# Mutations in a minibinder against fungal Dph3

The target is fungal diphthamide biosynthesis protein 3 (Dph3). Its binding site combines an acidic helix, strands bearing an exposed phenylalanine and further acidic residues, a short polar loop and a proline-rich tail.

Target sequence: MASAAYDQIEIEDMVFHPETQLFTYPCPCGDRFEVFIDDLFDGETRAVCPSCSLEIDVIFEQEDLAEYYEEAGVQPPEPLAIAT

Starting binder, 92 residues: PSLMERRLNAAERLIRETGAPSGGELMFRLMEFNRIIESEEGKNIKKLVLARREAMMAIRRVASQISLKYADMIKEIMKLNRDVMKQALRNQ

Here is the predicted structure of the unmutated complex.
Amino acid sequence: MASAAYDQIEIEDMVFHPETQLFTYPCPCGDRFEVFIDDLFDGETRAVCPSCSLEIDVIFEQEDLAEYYEEAGVQPPEPLAIAT
Amino acid sequence: PSLMERRLNAAERLIRETGAPSGGELMFRLMEFNRIIESEEGKNIKKLVLARREAMMAIRRVASQISLKYADMIKEIMKLNRDVMKQALRNQ
Repeated sequence: MASAAYDQIEIEDMVFHPETQLFTYPCPCGDRFEVFIDDLFDGETRAVCPSCSLEIDVIFEQEDLAEYYEEAGVQPPEPLAIAT
Repeated sequence: PSLMERRLNAAERLIRETGAPSGGELMFRLMEFNRIIESEEGKNIKKLVLARREAMMAIRRVASQISLKYADMIKEIMKLNRDVMKQALRNQ
């Protein structure tokens, strides 16, 4: 059973870090929610705060990821063969 | 056991169960990622990210070579690989 998300955050409201390819968003605990772009590409929709384990839903479309991959200077990975 | 050990153990089990042709490359890339994490090279974020992505690509290649009944084992390895990277970034 999935835990309830603390909030739903649009991807454009998150901070993208091209050097680590990580999206972050401030957590109420003082740390930050984190999710890698490659995991969003694979169908992950949750960013998790490593300090308090709160989660947020990241609201995005798959086509949104292309501009972030361009910013990071890398290509998206091959799609997972086990999806679906 | 550590996240790195759990990840290697999970990958070894998957390869043993499936005989995936790219299994050796997967083990190599996971061990190389571990080595970089534990070395001075891992302080260079670009090298750390590259090592993670190469391990991820090796996992994906193995996933494309095996039956879908092993999907849960692949998801476990991917989760562990993600958690290893998050831990490594925190130790920087």

All structures and binding changes described here are computational predictions, not experimental observations.

The starting binder meets the target mainly through its helices 3 and 4. Each design mutates the best binder so far and is compared with it.

## The polar loop and the exposed phenylalanine

The I45H, V49R variant shows greatly reduced predicted binding. Beforehand, binder Val49 rests on target Thr20, and binder Ile45 grazes target Glu19 and Thr20. The variant has no reliable pose. Larger polar side chains may fit poorly here, but neither mutation is isolated, and both are dropped.

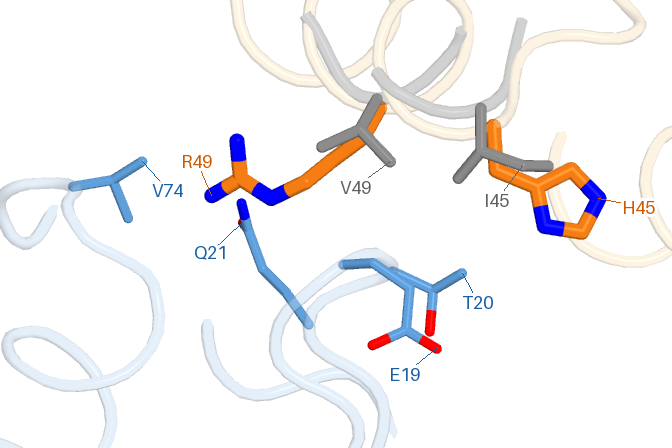
V49R and I45H laid onto the earlier pose near target Glu19, Thr20 and Gln21, with old side chains gray, new ones orange and target residues blue. Dashes in these pictures mark polar contacts in a single prediction; the text goes by what most predictions agree on, which may be fewer bonds.

If M56I, M85L, K86N and L89G are introduced, binding is expected to weaken. Binder Met56 originally lies against target Asp38 and Pro77, while the other three positions surround target Phe36. The variant cannot be placed confidently and is set aside. Uncovering the ring may contribute, especially as glycine has no side chain.

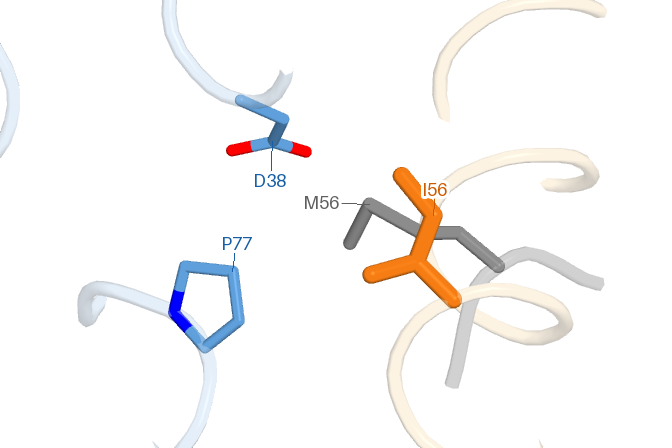
M56I beside target Asp38 and Pro77.

## The end of the target's tail

The model suggests that I74W leaves interface strength about the same. Binder Ile74 packs against target Ile82, whereas tryptophan only brushes target Leu80. Binder Arg53, Arg60 and Arg90 also lose contacts, without evident cost. Ile74 stays.

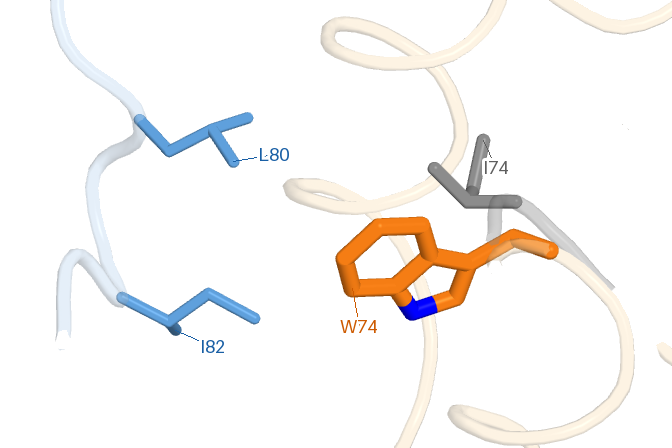
I74W with target Leu80 and Ile82.

L68F, in a binder loop, leaves predicted binding essentially as is. Phenylalanine keeps leucine's contact with target Ile82 and also reaches target Ala81. Extra packing at the tail's end appears to offer little, and the mutation is not retained here.

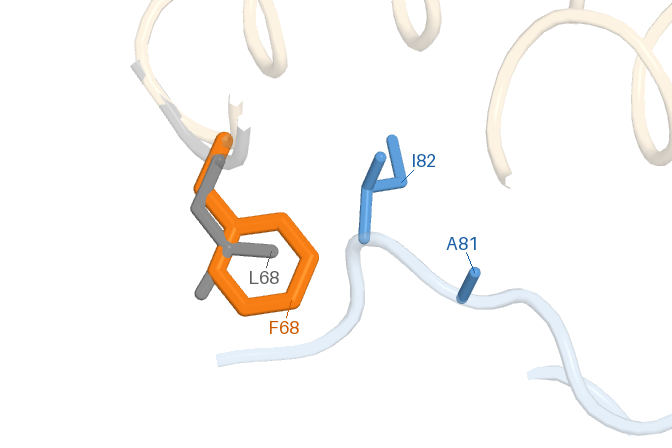
L68F with target Ala81 and Ile82.

## The acidic helix and its flanks

The V49T, R52E variant shows much weaker modelled binding. Binder Val49 had contacted target Thr20, while binder Arg52 lay against target Phe36 and formed a salt bridge with target Asp39. No dependable pose emerges, and the pair is discarded. Repulsion between the new glutamate and Asp39 is plausible, though V49T may contribute.

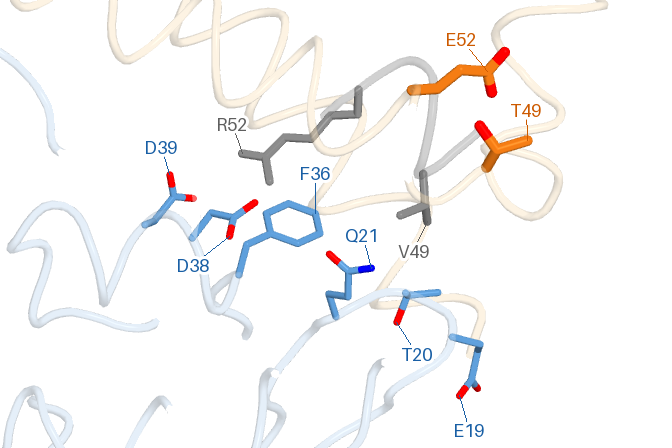
R52E and V49T laid onto the earlier pose near target Thr20, Phe36 and Asp39.

With R60H and M85V, binding is predicted to weaken. Binder Arg60 normally pairs with target Asp42, lies along target Pro77 and Leu80, and hydrogen-bonds to the backbone of target Glu78. Binder Met85 touches target Phe36. Both shorter replacements may fall out of reach, but the pose is too uncertain to tell. Neither is kept.

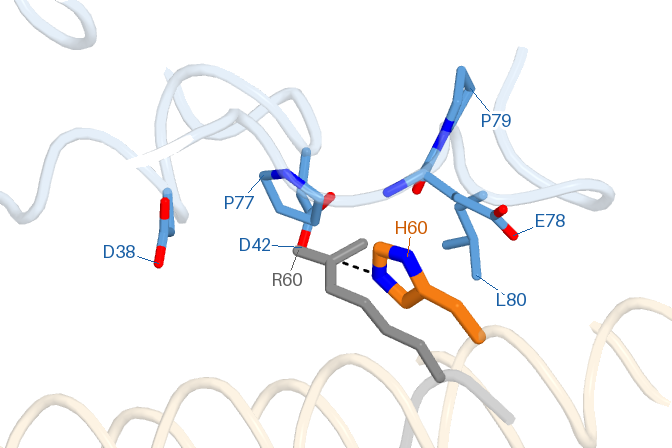
R60H near target Asp42, Pro77, Glu78 and Leu80.

The model indicates that M78A weakens the interface. Binder Met78 sits against target Leu80, and the alanine variant has no well-defined placement. Trimming the side chain probably removes useful hydrophobic support, so methionine stays.

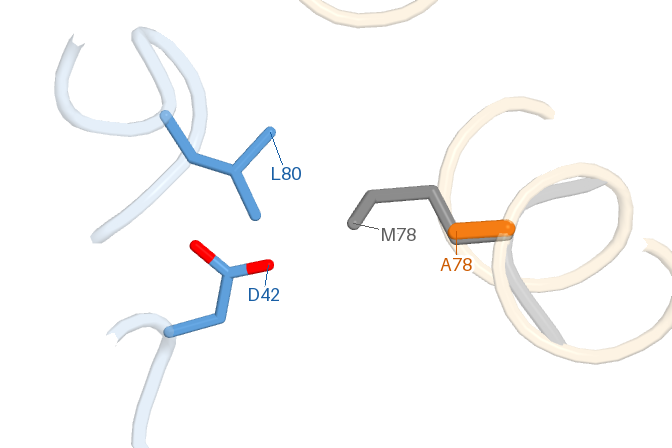
M78A laid onto the earlier pose near target Asp42 and Leu80.

L50A and M56R, both in binder helix 3, strengthen predicted binding. Position 50 has no persistent target contact before or after. Where binder Met56 packed against target Asp38 and Pro77, arginine forms salt bridges with target Asp39 and Asp42 and a hydrogen bond to the Asp38 backbone. This charge match is the likelier cause, although the mutations are not separated. Both enter the best design so far.

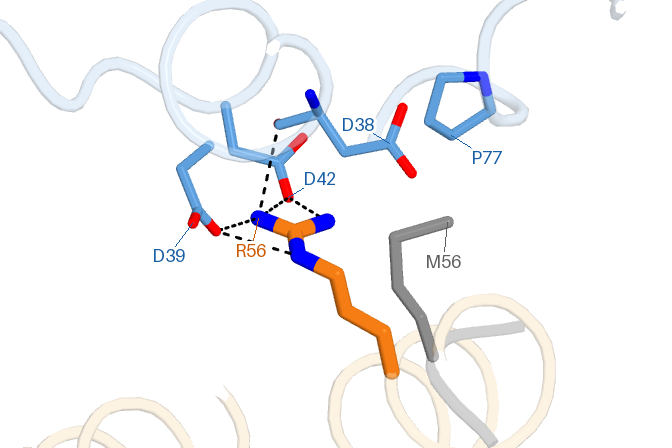
M56R with target Asp38, Asp39, Asp42 and Pro77.

The R53M variant shows reduced computed binding. On the target, the original arginine makes a salt bridge with Asp38, touches Val74 and hydrogen-bonds to the Gln75 backbone. Methionine merely skims target Gln21 and Asp38. An uncharged side chain apparently cannot link the acidic helix and tail in this way, and binder Arg53 remains.

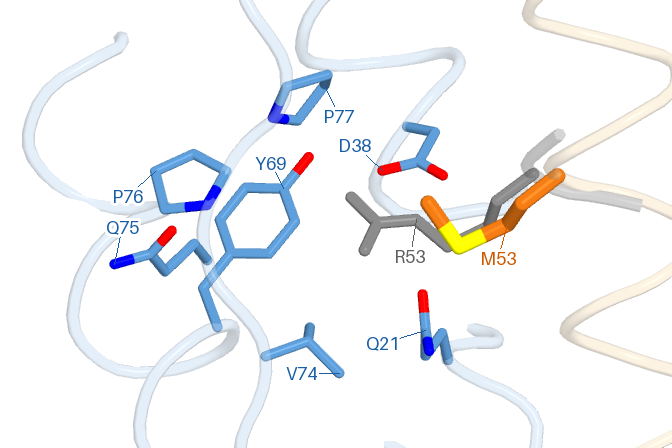
R53M near target Gln21, Asp38, Val74 and Gln75.

## Around target Phe36 and Asp42

If R52Y is introduced, binding is expected to improve greatly. Tyrosine retains the contact with target Phe36 but gives up the salt bridge to target Asp39, while binder Arg53 gains a hydrogen bond to target Gln21. An aromatic ring may suit Phe36 better, with binder Arg56 and Arg82 already balancing Asp39, though the contacts do not fully explain so large a gain. This becomes the best design so far.

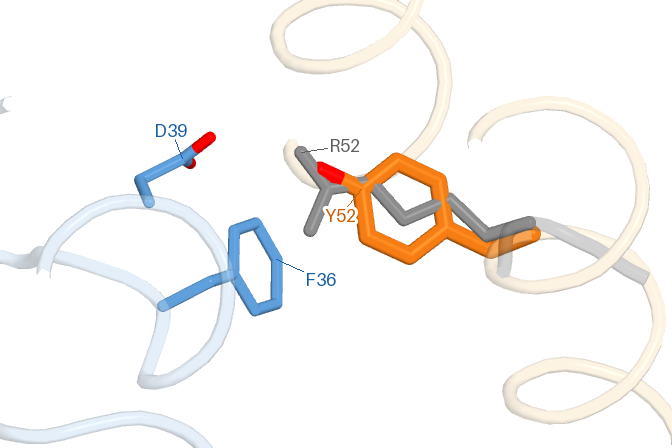
R52Y beside target Phe36 and Asp39.

According to the model, N34H, I66V, L68F and K86L together strengthen the interface. The first three positions make no lasting target contact in either design. Binder Leu86 touches target Phe36, as lysine did, and may give the ring a better, nonpolar neighbor. Its individual contribution is unknown, and all four mutations are carried forward.

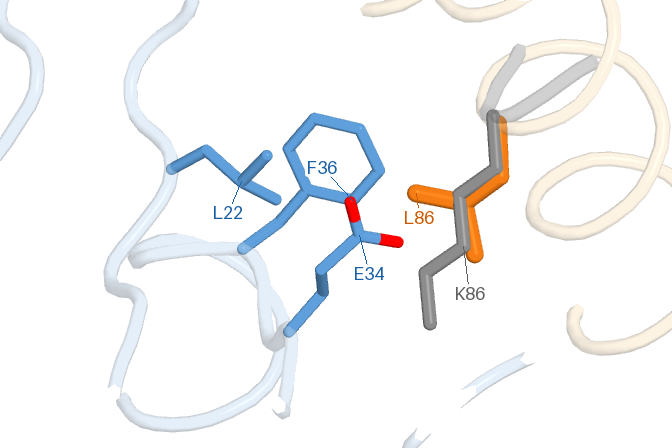
K86L with target Leu22, Glu34 and Phe36.

R60A and A63S, in binder helix 3, weaken predicted binding. Alanine loses arginine's bonds to target Asp42 and the Glu78 backbone, keeping only a glancing contact with target Leu80. Binder Arg56 also loses its hydrogen bond to the target backbone. Binder Ser63 newly reaches target Ile82, which seems too little to compensate. Both mutations are dropped.

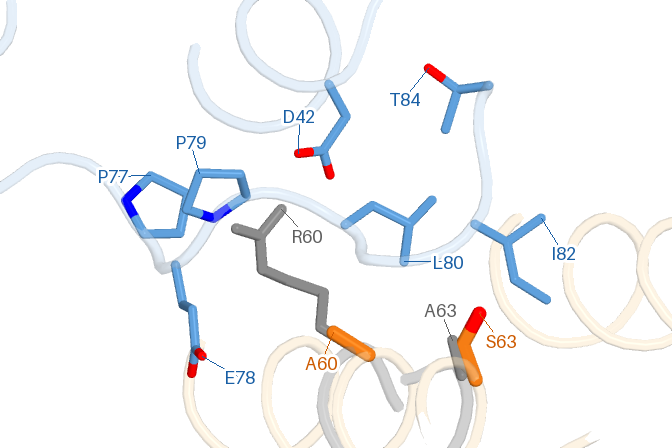
R60A and A63S near target Asp42, Glu78, Leu80 and Ile82.

The L86Y variant shows lower modelled binding. Tyrosine still contacts target Phe36 and adds a hydrogen bond to the backbone of target Glu34, but binder Arg56 loses its bond to the backbone of target Asp38. The larger ring may disturb how the binder sits. Leucine is retained.

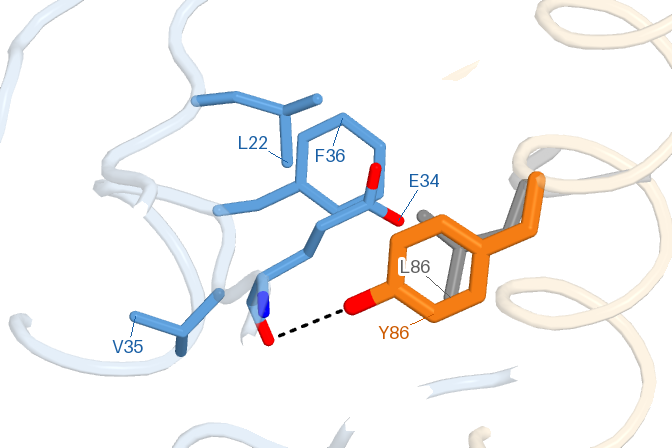
L86Y with target Leu22, Glu34, Val35 and Phe36.

## The contact face of binder helix 3

Introducing R53T is predicted to weaken binding. Threonine makes no sustained contact, whereas arginine reached target Gln21, Asp38, Val74 and Gln75. Together with R53M, this suggests that the position needs both length and a charged, hydrogen-bonding tip. Arginine stays.

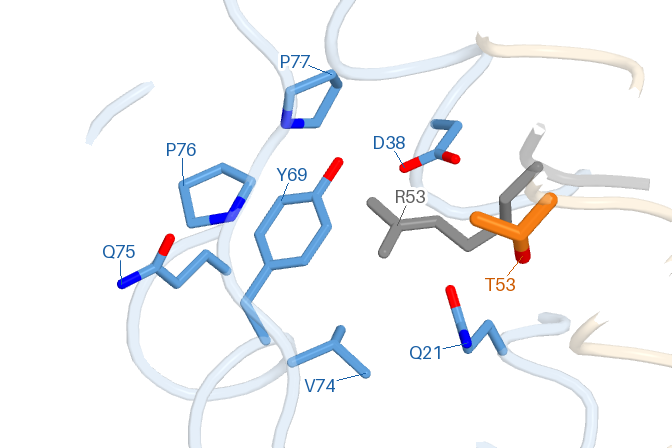
R53T near target Gln21, Asp38, Val74 and Gln75.

The model finds interface strength about unchanged by V49Q. Glutamine preserves valine's packing against target Thr20 and Gln21 and adds hydrogen bonds to the Thr20 backbone and to Gln21. These may only repay the cost of taking polar groups out of water. Valine is kept.

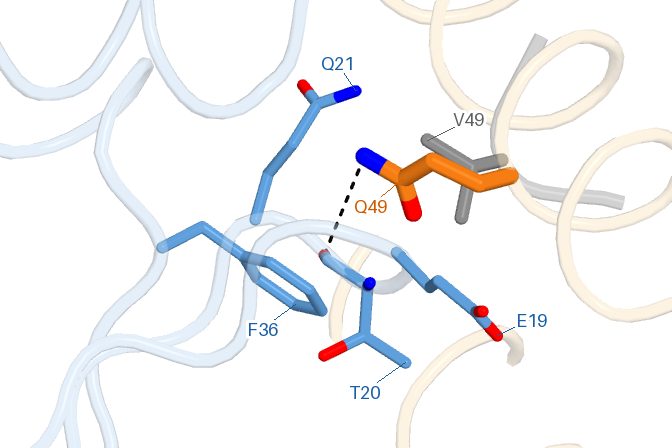
V49Q with target Glu19, Thr20, Gln21 and Phe36.

Y52E and R56M, a helical turn apart, weaken computed binding. Neither new residue holds a target contact, so the former packing against target Phe36 and salt bridges to target Asp39 and Asp42 disappear. The binder shifts, and its helix 4 gains contacts with target Leu80 and Ile82 that apparently cannot replace them. The pair is not adopted.

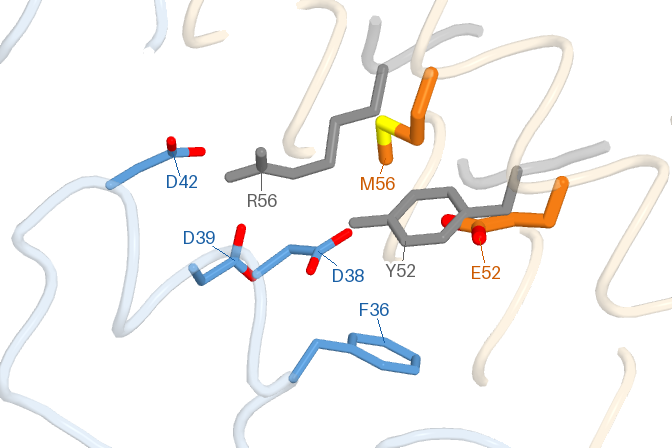
R56M and Y52E near target Phe36, Asp38, Asp39 and Asp42.

## The interface as a whole

The best design overall carries N34H, L50A, R52Y, M56R, I66V, L68F and K86L. It is predicted to bind far better than the starting binder, with a confidently modelled interface.

Final sequence: PSLMERRLNAAERLIRETGAPSGGELMFRLMEFHRIIESEEGKNIKKLVAAYREARMAIRRVASQVSFKYADMIKEIMKLNRDVMLQALRNQ

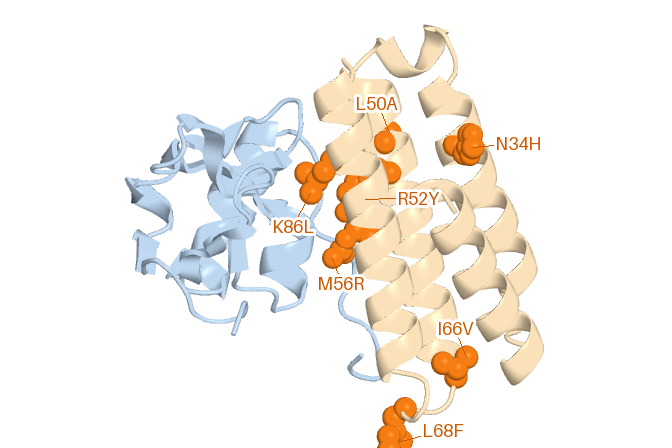
The final complex, with the target pale blue, the binder pale orange and side chains that differ from the start as orange spheres.

The predictions favor long, positively charged side chains facing the target's acidic helix. Binder Arg53, Arg56, Arg60 and Arg82 together engage target Asp38, Asp39 and Asp42, and Arg53 and Arg60 also bond to the tail's backbone. Binder Arg90 pairs with target Asp31 and Glu34, though neither it nor Arg82 is varied.

Around target Phe36, the predictions favor aromatic and nonpolar cover from binder Tyr52, Met85, Leu86 and Leu89, with Tyr52 giving the clearest individual gain. Valine suffices at binder position 49, and methionine is preferred to alanine at 78.

The model disfavors designs that replace the binder's arginines at 53, 56 or 60, put glutamate at 52, or enlarge Leu86 to tyrosine. Extra bulk near the tail's end and extra hydrogen bonds to the polar loop bring no predicted benefit on their own.